The target was a DUF305 domain-containing protein from Hyphomicrobiales.

Target sequence: MKSPSQFRQLVSNLMSVCNLGIEKFGDETAYLVAMNNSMERMMYDMVVSPTGALDHDFVEMMTPHHRGAIDMAQNYLRFGSNEQLKRIAQEIIVDQQQEIAAMRLAIGEQLPPSVPAPTQVGKY

Starting minibinder sequence: VEISPEDLRILKRHYRKHLRLARLAGKEKPAWSKREFAQKLADIIFADSPYTVEDLLKAIEEIE

This is the structural model for those sequences.
Amino acid sequence: MKSPSQFRQLVSNLMSVCNLGIEKFGDETAYLVAMNNSMERMMYDMVVSPTGALDHDFVEMMTPHHRGAIDMAQNYLRFGSNEQLKRIAQEIIVDQQQEIAAMRLAIGEQLPPSVPAPTQVGKY
Amino acid sequence: VEISPEDLRILKRHYRKHLRLARLAGKEKPAWSKREFAQKLADIIFADSPYTVEDLLKAIEEIE
Repeated sequence: MKSPSQFRQLVSNLMSVCNLGIEKFGDETAYLVAMNNSMERMMYDMVVSPTGALDHDFVEMMTPHHRGAIDMAQNYLRFGSNEQLKRIAQEIIVDQQQEIAAMRLAIGEQLPPSVPAPTQVGKY
Repeated sequence: VEISPEDLRILKRHYRKHLRLARLAGKEKPAWSKREFAQKLADIIFADSPYTVEDLLKAIEEIE
């Protein structure tokens, strides 16, 4: 019988092996490390304890899945230079955030209040 | 600052999707207020644009 902590340890060990071979890619190495970290965090958070409420369990698993895609798109915006891919990454982020919010609405959950608006110069 | 016609189309597309998702979820109100939505587009889609959250919010209010 495997526990969630045993699964998380296996994921961490696997990602450590995946990282061993990527340092030889120069400037791309930082991007690949960020992508592997996003994947590890996503897989770690997708291990949820079932509640018997299938709809709720679906949303709790899909939420971190979507956050992983958002993180990966943000990694591209941080390191990438292709303007078309940057626009696609921005679309991914907004679309995935809207889908998380919609899934929570569909099961009757209220979202936490958003962070207050940043300054007009706030920036990424 | 005036929002370009192209950027206004992008804003409308995302806002209409936001409203459509609320209807799909069976709700009358979307998950985010107009100001929250404006803030997200300012931070993400329009991060490199000169538009303020207030510029985007005003445009969103006029869609209705």

All structures and effects were computed rather than measured, with each outcome drawn from a comparison of predicted interfaces.

## Design 1: L21S

L21S produced much looser predicted binding than the parent, meaning the best design so far, here the starting sequence. In the binder's first helix, L21 had rested against target Q98 and A102, whereas the variant could not be placed reliably. Serine was probably too small and polar to cover this surface, and leucine was retained.

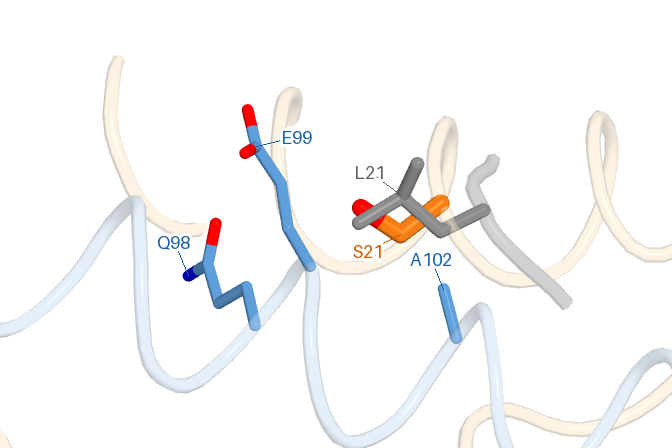
L21S near target Q98, E99 and A102, with the old side chain in gray, the new one in orange and target residues in blue. These views use one predicted model apiece and draw its polar contacts as dashes; the text follows the consensus of the predictions, so the two can differ.

## Design 2: I44M

Carrying I44M, the binder was predicted to bind far worse than the parent. I44, in the second helix, had contacted target Q90, I93 and V94, with a backbone hydrogen bond to Q90. Methionine left the binding mode uncertain, suggesting that shape mattered here as well as hydrophobicity.

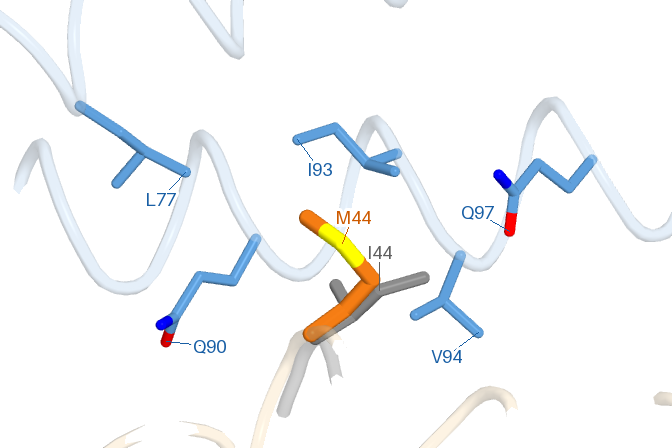
I44M among target L77, Q90, I93, V94 and Q97.

## Design 3: R13E, K17I, L41V

The R13E/K17I/L41V variant lost much of its predicted affinity, and no dependable complex emerged. Binder R13 had formed a salt bridge with target E91, K17 had paired with D95 and E99, and L41 had touched V94. Removing positive charge opposite this acidic patch was plausibly costly, although the shorter side chain at 41 may have contributed.

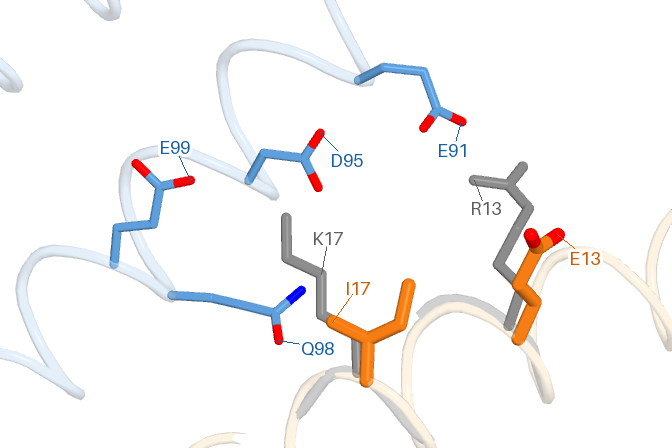
K17I and R13E, overlaid on the parent's pose, near target E91, D95 and E99.

## Design 4: W32N, Q39I, I44V

Together, W32N, Q39I and I44V produced far looser modelled binding, with no trustworthy pose. The binder's loop residue W32 had covered target Q97, Q98 and A101, a surface that asparagine could hardly span. Binder Q39 had no consistent partner, and valine shortened the side chain facing target I93 and V94. Their effects could not be separated.

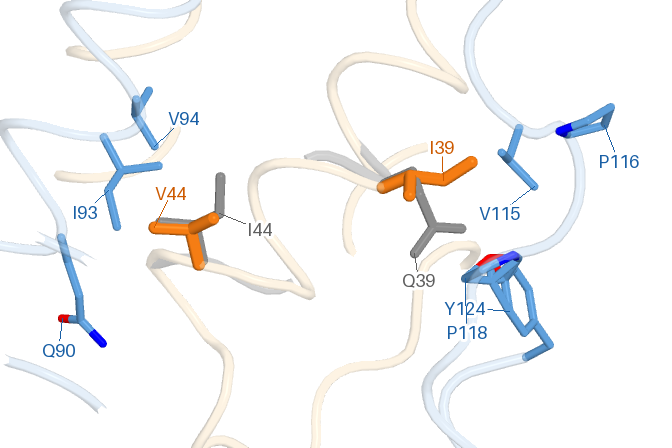
I44V and Q39I with target Q90, I93, V94, V115 and P116.

## Design 5: K40L, I44V, S49A

With K40L, I44V and S49A, the binder was predicted to bind better than the starting design, and it became the parent. In the second helix, K40 had only grazed target Q97, whereas L40 lay against V94. Binder V44 preserved the isoleucine's contacts, and loop position 49 remained without a stable partner. Elsewhere, binder F37 gained contact with target Q98, while K17 lost its bridge to E99. Fuller nonpolar coverage of target V94 may explain the gain, but no mutation was tested alone.

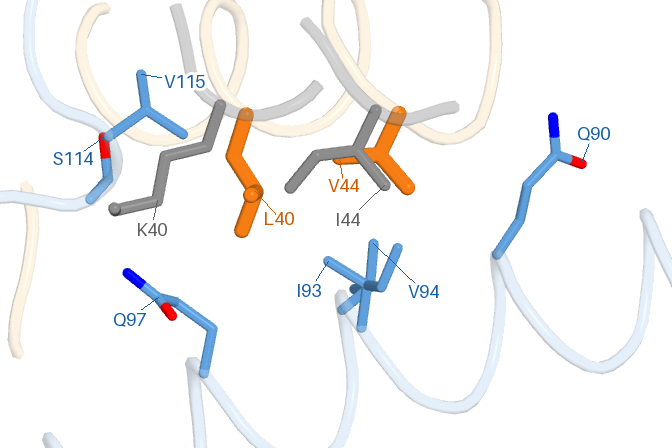
I44V and K40L beside target Q90, I93, V94 and Q97.

## Design 6: V44Y

The V44Y variant of the new parent lost considerable predicted affinity. Tyrosine added a hydrogen bond to target Q74 and kept the I93 contact and Q90 backbone bond, but gave up packing against Q90 and V94. Binder H18 also lost a hydrogen bond to target Q98. The ring was probably too bulky for this site.

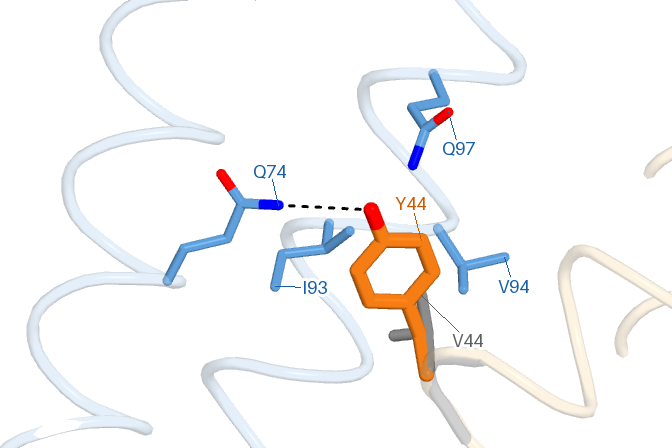
V44Y near target Q74, I93, V94 and Q97, with the parent overlaid on the new pose.

## Design 7: W32H, E36T

W32H with E36T produced looser predicted binding than the parent. Binder W32 had spanned target Q97, Q98, A101, P113 and S114 and hydrogen-bonded to the P112 backbone, while histidine merely brushed Q97 and A101. In the second helix, E36T removed a backbone hydrogen bond with target S114. Either loss could have mattered.

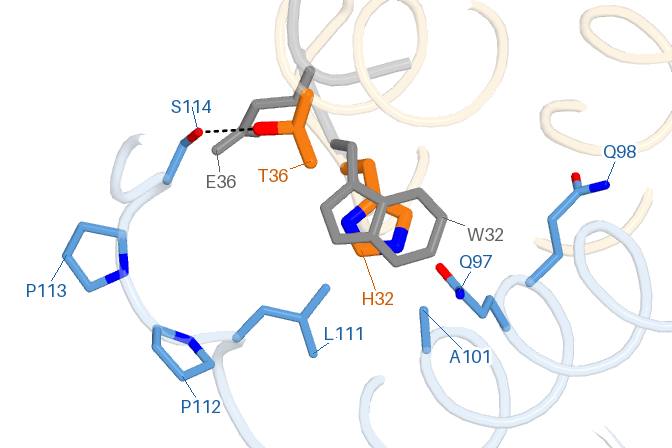
W32H and E36T with target Q97, A101, P112, P113 and S114.

## Design 8: R13S, H18F, L40H

Carrying R13S, H18F and L40H, the binder was expected to bind far worse, and its placement was unresolved. Serine could not preserve the salt bridge to target E91, phenylalanine lacked the polar atoms H18 had offered target Q98, and histidine replaced the leucine against target V94 with a more polar ring.

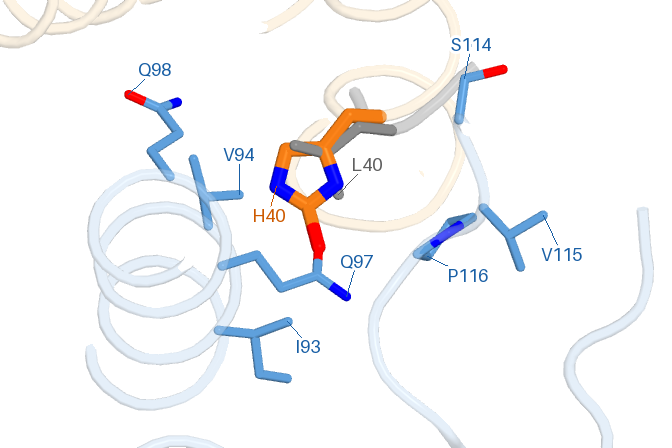
L40H near target I93, V94, Q97 and Q98.

## Design 9: L11I, H18E, W32P

The L11I/H18E/W32P variant suffered a large loss of computed affinity and yielded no reliable complex. In the first helix, L11 had lacked a regular partner, while H18 had hydrogen-bonded to target Q98. Proline removed the broad aromatic contact at binder position 32 and may have distorted the loop, although its contribution was not isolated.

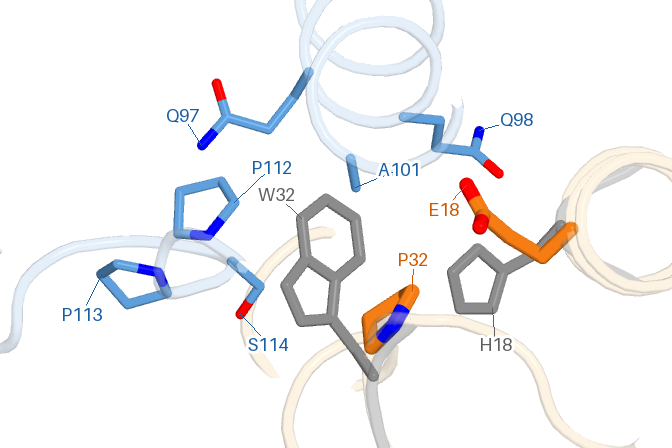
W32P and H18E, overlaid on the parent's pose, near target Q97, Q98, A101 and P113.

## Design 10: R13K, W32L, I45N

R13K, W32L and I45N produced much looser predicted binding, with an uncertain orientation. Lysine conserved the charge facing target E91, but leucine offered less surface than the loop's tryptophan. Asparagine introduced polarity where binder I45, in the second helix, had met target Q90 and V94. Reduced packing was a plausible cause.

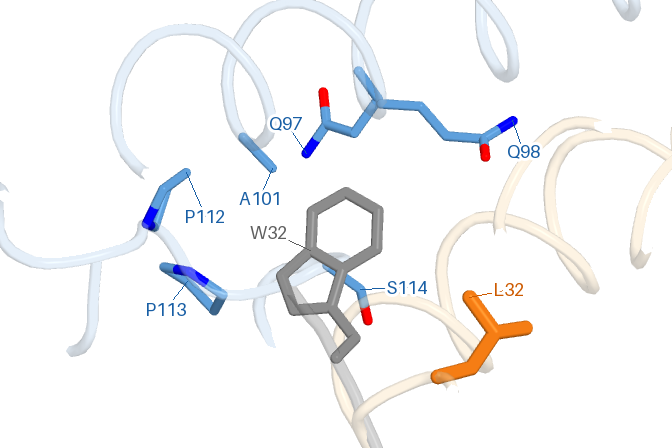
W32L, overlaid on the parent's pose, beside target Q97, Q98, A101 and P113.

## Design 11: H18Y, K27N, V44T

Bearing H18Y, K27N and V44T, the binder was predicted to bind far worse and could not be positioned with confidence. H18 had bonded to target Q98, and loop residue K27 had leaned on target L105. Threonine resembles valine in shape, but its hydroxyl may have been unfavorable beside target I93 and V94.

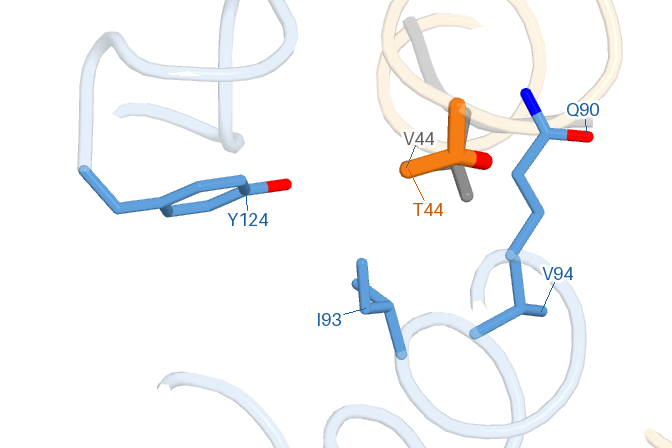
V44T with target Q90, I93, V94 and Y124.

## Design 12: K17R, L40F

The K17R/L40F variant lost substantial predicted affinity. Both residues gained partners: R17 bridged target D95 and E99 and bonded to Q98, while F40 reached target Q97 and Q98 as well as V94. However, binder H18 lost its hydrogen bonds to target Q98, and V44 its backbone bond to Q90. The larger side chains may have disturbed the neighboring fit.

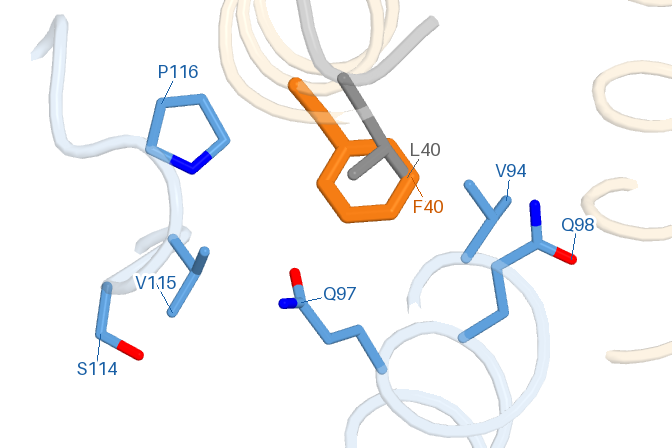
L40F near target V94, Q97 and Q98.

## Design 13: H18E, W32Y

H18E with W32Y produced tighter predicted binding, and both were carried forward. E18 kept a hydrogen bond to target Q98, whose amide suits a carboxylate partner, but lost the backbone bond. Y32 covered less than tryptophan, touching target A101 and P113. Meanwhile, binder H14 gained a backbone hydrogen bond with target Q98, and K17 recovered its bridge to E99, suggesting a better-seated first helix. The result also implied that H18E had not been unconditionally harmful in design 9.

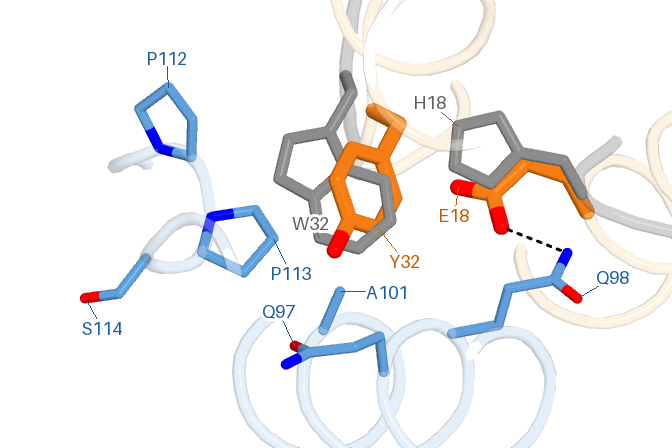
W32Y and H18E beside target Q97, Q98, A101 and P113.

## Design 14: H14I, L40Y

Carrying H14I and L40Y, the binder was modelled as binding far worse than its new parent, without a credible pose. Both original residues had contacted target V94, and H14 had also bonded to target E91 and Q98. Lost polar interactions, crowding by tyrosine, or both could have been responsible.

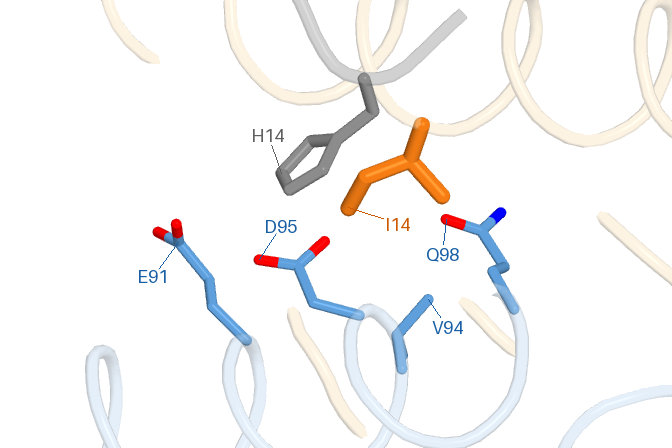
H14I among target E91, V94, D95 and Q98.

## Design 15: E28P

The E28P variant roughly kept its predicted affinity and was not adopted. Neither residue at this binder loop position engaged the target consistently, and the loop apparently tolerated proline's rigidity.

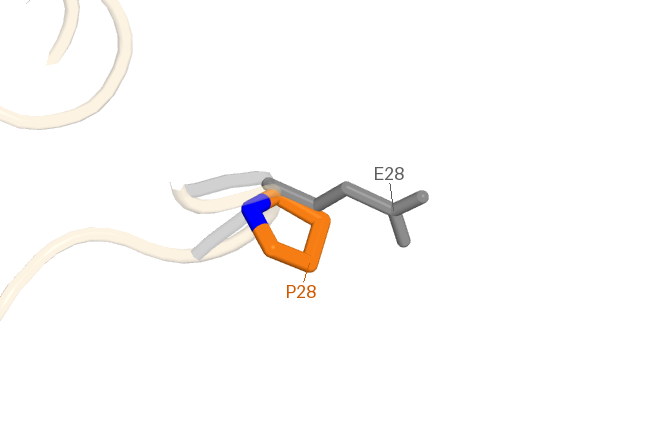
E28P, with no target residue close enough to be drawn.

## Design 16: L11V

L11V produced about equivalent predicted binding, leaving the parent unchanged. This first-helix position made no lasting target contact with either side chain. Binder A31 lost contact with target L105 at no evident cost.

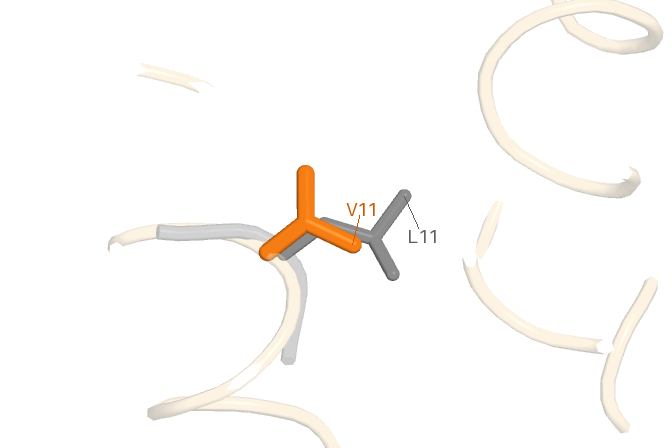
L11V, with no target residue within drawing range.

## Design 17: L21D, E36Y

With L21D and E36Y, the binder was predicted to bind far worse, and its pose shifted. D21 touched target A102 but no longer Q98, and binder K17 lost its bridge to target D95. Binder position 36, unengaged in the parent, now met target P116 and A117, while Y32 bonded to the target's Q97 backbone and D43 reached T119. These additions did not compensate, possibly because aspartate was poorly suited to leucine's packing site.

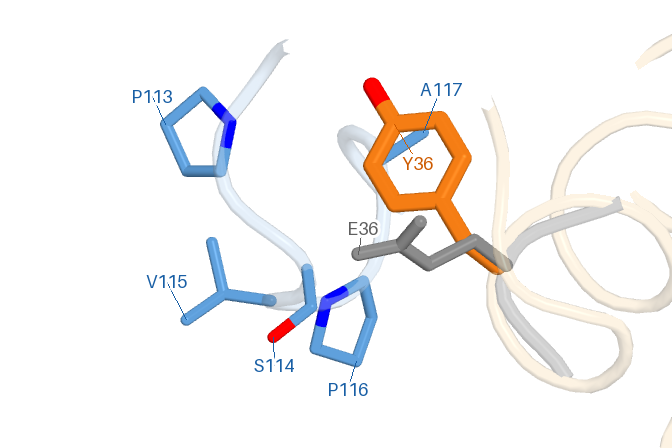
E36Y near target P116 and A117, with the parent overlaid on the new pose.

## Design 18: F37L

The F37L variant gained predicted affinity and became the parent. In the second helix, F37 had pressed against target Q98, which leucine only skimmed. Binder H14 gained a hydrogen bond to that glutamine and Y32 now packed against it, while A31 exchanged target L105 for L111. The smaller side chain may have let its neighbors settle around target Q98.

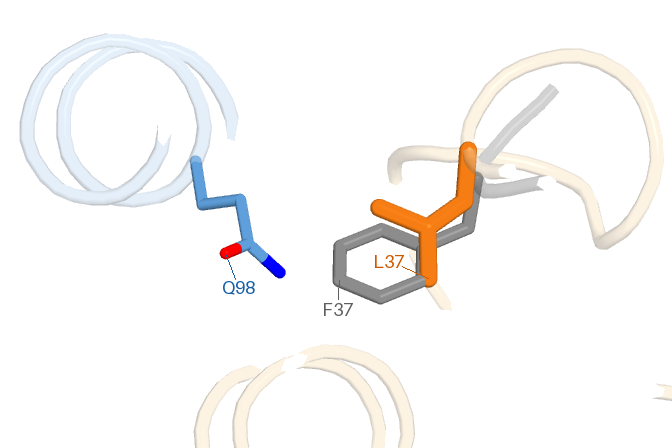
F37L beside target Q98.

## Design 19: L21Y

L21Y produced predicted binding similar to the parent's and was not retained. Tyrosine preserved contact with target Q98 and A102, suggesting that this position needed a sizeable packing surface, which serine and aspartate lacked. Binder E18 gained packing against target Q98, while K17, A25 and A31 lost contact with target E99, A106 and L111, respectively.

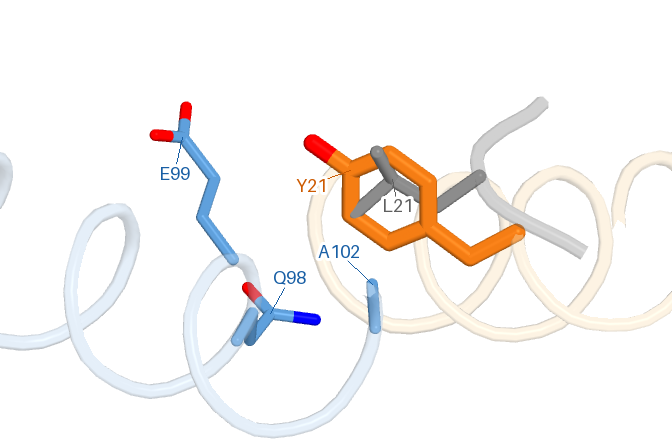
L21Y near target Q98, E99 and A102.

## What the predictions favored

Design 18 was the best overall. It carried H18E, W32Y, F37L, K40L, I44V and S49A, and was predicted to bind far better than the starting design, through a confidently modelled interface.

Final sequence: VEISPEDLRILKRHYRKELRLARLAGKEKPAYSKRELAQLLADVIFADAPYTVEDLLKAIEEIE

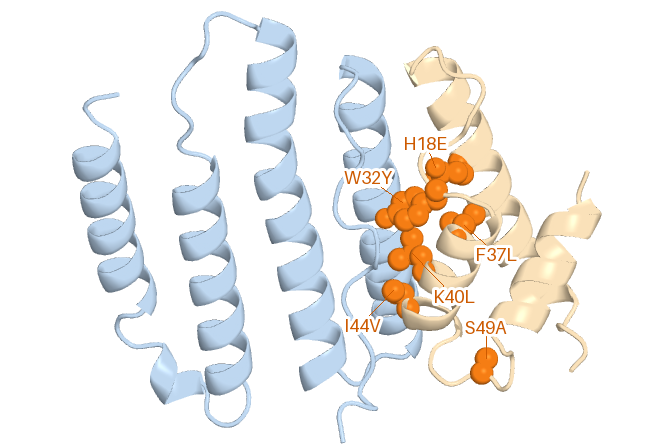
The final complex, with the target in pale blue, the binder in pale orange and side chains differing from the start as orange spheres.

The predictions favored aliphatic side chains around target I93 and V94, supplied by binder L40, L41, V44 and I45. Alongside these, positive R13 and K17 matched the target's acidic E91, D95 and E99, while binder H14 and E18 provided hydrogen bonds to target Q98. Packing continued toward target A101 and A102 through an aromatic residue at binder position 32 and leucine or tyrosine at 21, with binder A25 and K27 covering target L105. At binder position 37, leucine was preferred to phenylalanine.

The clearest substitutions to avoid were serine at 21 and methionine or tyrosine at 44, each tested alone. Combined mutations argued less directly against rings at 40, nonaromatic residues at 32, polar residues at 44 and 45, and loss of positive charge at 13 and 17. Overall, the predictions favored compact nonpolar packing around target V94 that left room for hydrogen bonding to Q98.